Designing a minibinder for a DUF4377 domain-containing protein

The target is a DUF4377 domain-containing protein from Pseudomonadota: MRKIIFTAAMLLALTACKDGTDSRLMDAAKHTDFIGDPSSVQFRNVADGAPGVICGEVKYQTADGRWVEWAPFILQTRALELRDRYSDSPVDELNEKLCNP

The starting binder is: ESMFEEFRRAALLRASVFPDPKVEEEETEDNLVITITLKSGWELISEADKDGNDVHFYHKPPQ

Modelled complex:
Amino acid sequence: MRKIIFTAAMLLALTACKDGTDSRLMDAAKHTDFIGDPSSVQFRNVADGAPGVICGEVKYQTADGRWVEWAPFILQTRALELRDRYSDSPVDELNEKLCNP
Amino acid sequence: ESMFEEFRRAALLRASVFPDPKVEEEETEDNLVITITLKSGWELISEADKDGNDVHFYHKPPQ
Repeated sequence: MRKIIFTAAMLLALTACKDGTDSRLMDAAKHTDFIGDPSSVQFRNVADGAPGVICGEVKYQTADGRWVEWAPFILQTRALELRDRYSDSPVDELNEKLCNP
Repeated sequence: ESMFEEFRRAALLRASVFPDPKVEEEETEDNLVITITLKSGWELISEADKDGNDVHFYHKPPQ
């Protein structure tokens, strides 16, 4: 078992792809229609949630060329969904529990 | 494994967050719609095509 895969700052960058998360994020950027230029997308604070769920923040350019800075997202299937879209609905509870199980 | 099976699995995970949800699905050759109805009356509607493109809607219909 290679327990050195945690926390070594430079070495962690080399091992960050073991669960396929970077691959899913890159594919999601290409399949999310509100993202105008998938190659310029940046992610931060990326973490796994419930099984198969990825959460984090995304910086992206819209189709009309406007930049959106660090919008929170959830990824469950193929396309990114922006979180926190509905006040007073169950969606905030859903996204909170999927991202903080 | 088909895109619909992955989509169905994700929908069941969403449903599991809430107590006693009603889950209904309607599948055609090209499209799958899953509706999760909560005890509150809210509907969480997810729609996917066979290529894996998906959208999600959330609304509370009139009672």

All structures and outcomes here are computed by a structural model, and however plausible, none has been measured.

Q: V17, in the binder's first helix, rests against target L94, K97 and L98. What does V17A do?

A: The prediction is essentially unchanged, and the starting design remains the running best. Alanine keeps only the contact with K97, so valine's extra bulk seems dispensable.

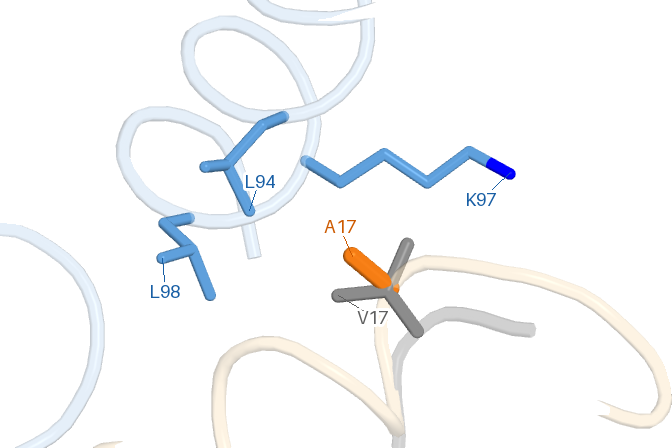
V17A beside target L94, K97 and L98, with the old side chain in gray, the new one in orange and target residues in blue. Dashes in these pictures mark polar contacts in a single prediction; the text follows the consensus of the predictions, so the two can differ.

Q: What if the same valine, against target L94, K97 and L98, takes a hydroxyl group in V17S?

A: This is a large predicted loss, with no reliable docking. Serine is close to alanine in size, so the likely problem is a polar group beside the target's leucines.

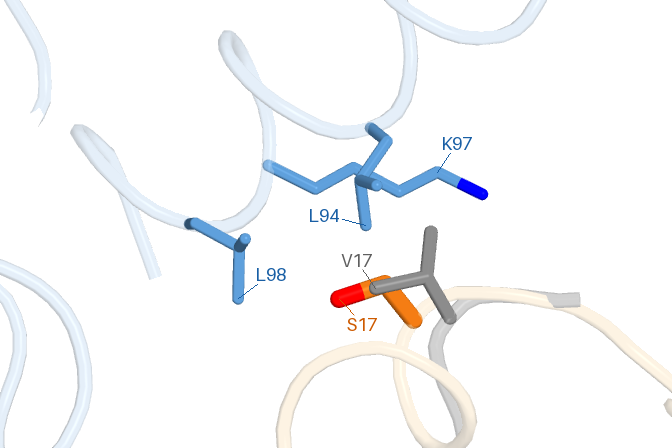
V17S with target L94, K97 and L98.

Q: D54, in the binder's fourth strand, hydrogen-bonds to target T77. How does D54T fare?

A: It comes out about level and is not kept. Threonine preserves the bond to T77 and adds one to the backbone of target R78, suggesting that the negative charge is unnecessary.

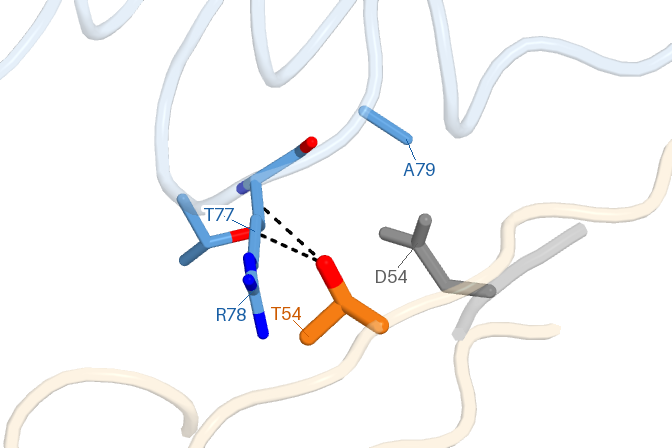
D54T with target T77, R78 and A79.

Q: L44, in the binder's third strand, lies against target P90. What follows from L44N?

A: A predicted loss follows. Asparagine makes no lasting target contact, binder F18 leaves P90, and binder R14 loses its salt bridge to target E81. A polar side chain may unsettle the nonpolar packing around this position.

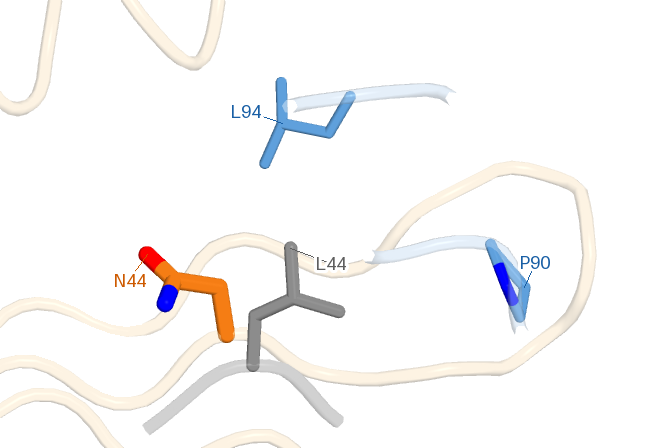
L44N with target P90 and L94.

Q: W42, also in the binder's third strand, covers target S89 and P90. What happens with W42H?

A: There is no clear predicted change, so tryptophan stays. Histidine still meets P90, but the binder shifts: its H59 reaches target Y86 and V91, while its R14, D54 and H56 lose their links to target E81 and T77. A smaller ring apparently serves, in a different pose.

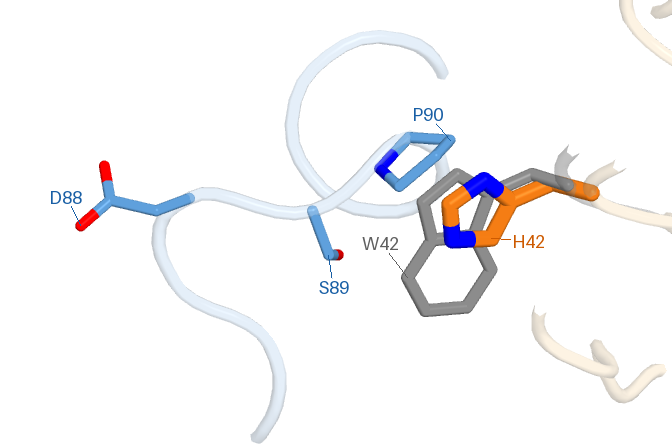
W42H with target D88, S89 and P90.

Q: Binder V17 has target K97 as a neighbor, along with L94 and L98. What does a negative charge do there, in V17D?

A: The variant suffers a large predicted loss, and the model cannot place it with confidence. Any attraction to the lysine is probably outweighed by the cost of burying a charge against leucines, in line with the serine result.

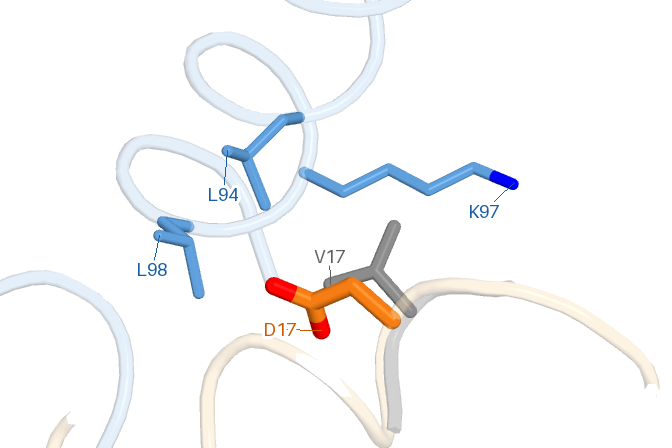
V17D laid onto the earlier design's pose, with target L94, K97 and L98.

Q: R14, in the binder's first helix, touches target Q76 and L94 and forms a salt bridge with E81. What comes of R14M?

A: A predicted gain makes this the running best. Methionine keeps the contacts with Q76 and L94 without the salt bridge. The binder's fourth strand changes partners: F57 now meets target E81 and V91, and H59 meets V91, while D54, H56 and Y58 lose contacts. A long nonpolar side chain may suit this spot better than a charged one, though the rearranged strand could also contribute.

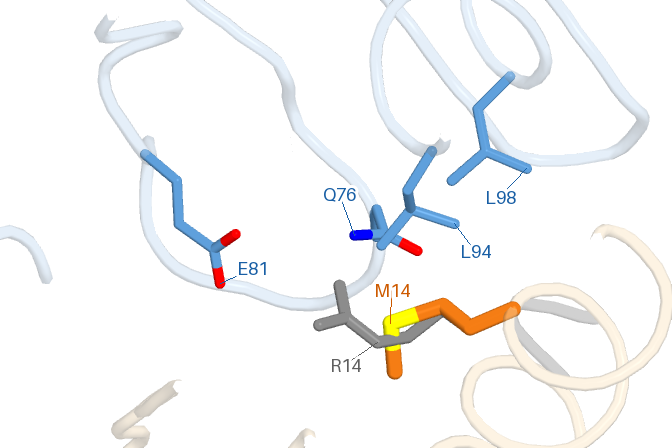
R14M with target Q76, E81, L94 and L98.

Q: With M14 in place, binder W42 still lies over target S89 and P90. How does W42V compare?

A: No dependable pose emerges, and the predicted loss is large. Since histidine was tolerated earlier, the position probably needs a flat ring against the proline, which short, branched valine cannot supply.

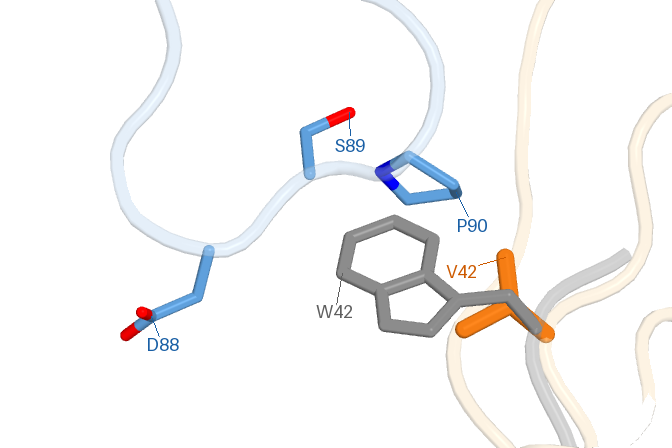
W42V laid onto the earlier design's pose, with target D88, S89 and P90.

Q: D51, in a binder loop, hydrogen-bonds through its backbone to target R78. What is the effect of D51M?

A: The model predicts a loss, and methionine has no persistent contact with the target. Although the bond came from the backbone, aspartate may help by shaping the loop or by offering a negative charge near the arginine.

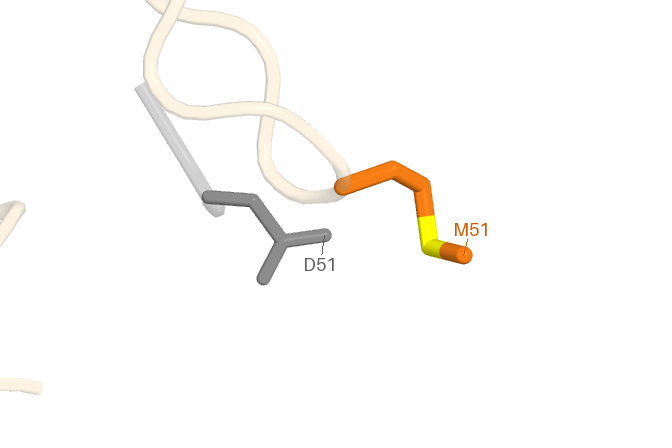
D51M, with the old binder laid onto the new pose and no target residue close enough to be drawn.

Q: L13, in the binder's first helix, nestles against target A50 and L98. What happens when it is shortened by L13A?

A: The result is a large predicted loss, with the binder's placement left uncertain. Alanine is probably too short to fill the nonpolar space between these target residues.

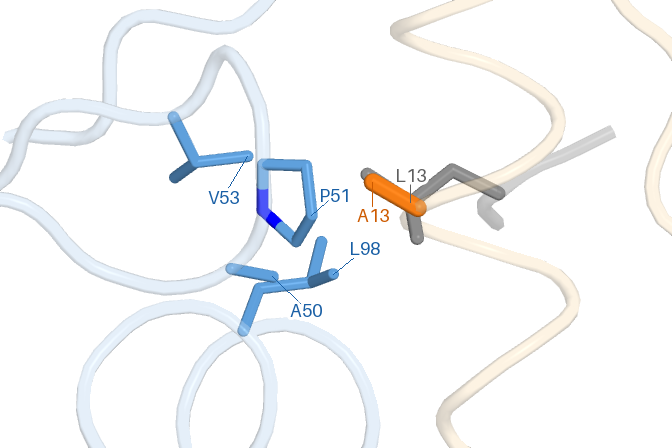
L13A with target A50, P51, V53 and L98.

Q: F7, earlier in that helix, leans on target T77. Where does F7L lead?

A: It leads to a predicted gain and joins M14 in the running best. Leucine only grazes T77, which binder M3 now touches. The smaller side chain may let the helix settle differently, but the contacts do not clearly explain the gain.

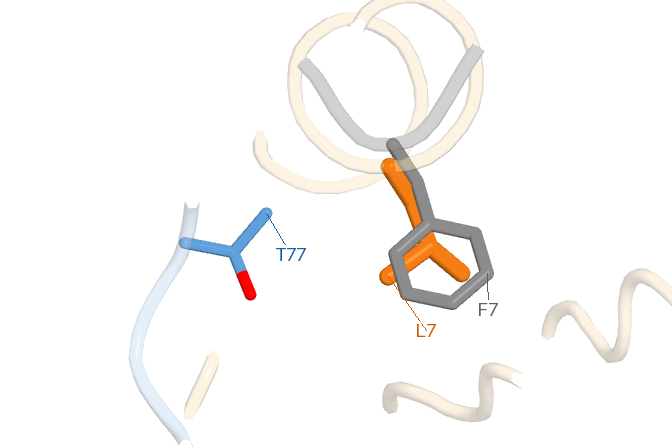
F7L with target T77.

Q: H59, in the binder's fourth strand, hydrogen-bonds to target D84 and sits against Y86 and V91. What does H59I bring?

A: It brings a large predicted gain and is carried forward with L7 and M14. Isoleucine gives up the hydrogen bond but stays on Y86 and V91. Binder F57 now reaches Y86 too, while binder M3 leaves target T77 and R78. This patch seems to reward nonpolar packing more than the polar bond, and isoleucine's branched shape also suits a strand.

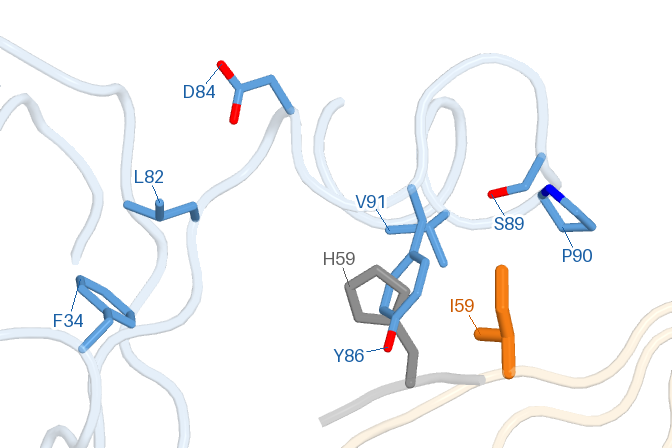
H59I with target F34, L82, D84, Y86, S89, P90 and V91.

Q: In the running best, binder L44 only brushes target V91 and L94. How does L44H turn out?

A: The predicted loss is large. Histidine does contact V91, but binder M14 loses target Q76, and binder F57 loses Y86 and V91. As with asparagine, a polar replacement disturbs other residues, so leucine probably supports the packing of its neighbors.

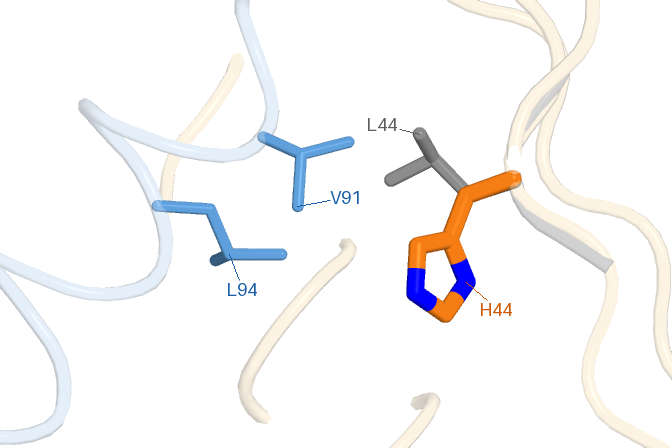
L44H with target V91 and L94.

Q: F18, in the loop after the binder's first helix, spans target P90, E93 and L94. What does F18L change?

A: This variant shows a predicted loss. Leucine reaches only L94, and binder V17 slips off E93 and L94. New backbone hydrogen bonds, from binder V17 to target K97 and binder F57 to target Y86, do not compensate. The broad ring likely covers this end of the target helix better.

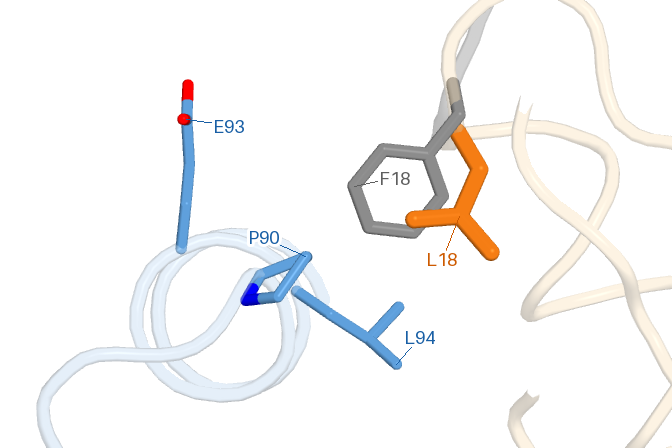
F18L with target P90, E93 and L94.

Q: Binder L13 remains against target A50 and L98. What about its isomer, in L13I?

A: The prediction hardly moves, and leucine is retained. Isoleucine touches target P51 instead, binder F18 loses target E93, and binder M3 regains target T77. Similar nonpolar bulk appears sufficient, even with different partners.

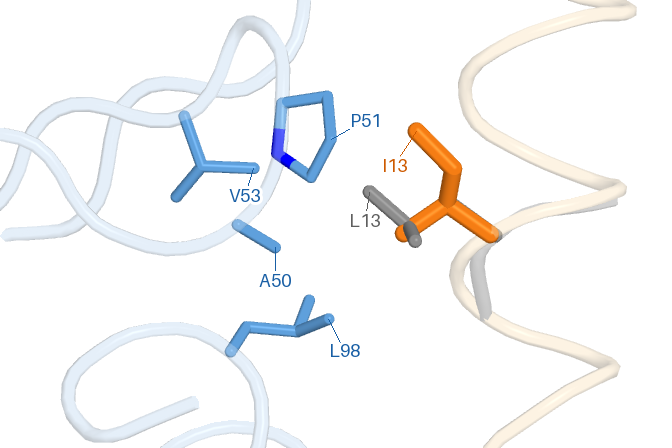
L13I with target A50, P51, V53 and L98.

Q: And if that leucine, beside target A50 and L98, becomes charged through L13E?

A: That gives a predicted loss. Glutamate holds on to A50 but not L98, and binder F18 again loses target E93. Its carbon chain may fill some of the space that alanine left empty, while its charge is a poor match for the surroundings.

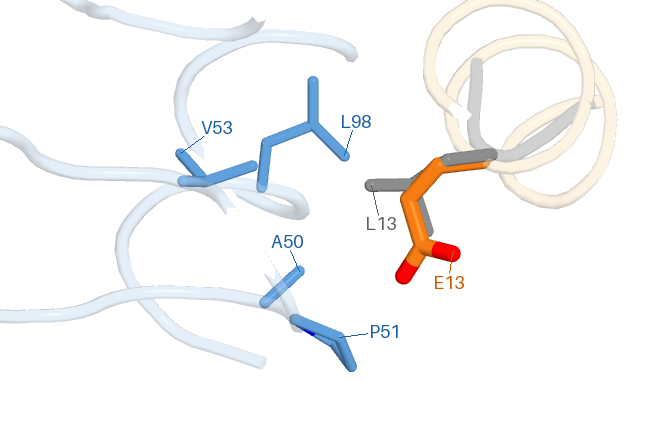
L13E with target A50, P51, V53 and L98.

Q: F57, in the binder's fourth strand, fits against target E81, Y86 and V91. What does the added hydroxyl of F57Y do?

A: It produces a large predicted loss. Tyrosine keeps E81 but loses Y86 and V91, while binder M3 touches target T77. The hydroxyl probably lacks room or a suitable partner, displacing the ring from its nonpolar contacts.

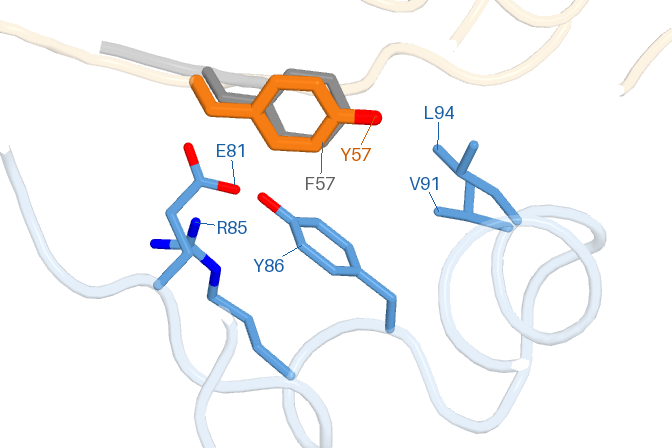
F57Y with target E81, R85, Y86, V91 and L94.

The best design overall carries F7L/R14M/H59I, a large predicted gain over the start, with a confidently modelled interface. Its sequence is: ESMFEELRRAALLMASVFPDPKVEEEETEDNLVITITLKSGWELISEADKDGNDVHFYIKPPQ

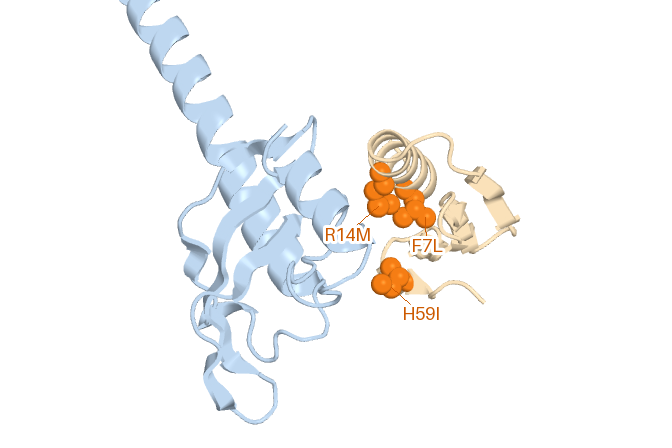
The final complex, with the target in pale blue, the binder in pale orange and the side chains that differ from the start as orange spheres.

For this target, the predictions favor nonpolar cover along the helix from P90 to L98 and over nearby Y86. On the binder, that means leucine or isoleucine at 13, near target A50, P51 and L98, and methionine at 14, against Q76 and L94. Position 17 suits a small nonpolar residue, valine or alanine. Around target P90, the predictions favor phenylalanine at binder position 18 and a ring at 42, with binder L38 also in contact, though untested. Binder F57 and I59 cover target Y86 and V91, with L44 as likely support. At the edge, they favor leucine over phenylalanine at 7, and keeping D51, whose backbone joins that of G52 in bonding to target R78.

The changes to avoid in the binder are polar or charged groups at 17 and 44, a charge or a very short side chain at 13, leucine at 18, valine at 42, methionine at 51 and a hydroxyl on the ring at 57. A salt bridge or hydrogen bond need not be preserved for its own sake: at both 14 and 59, trading one for a nonpolar side chain improves predicted binding.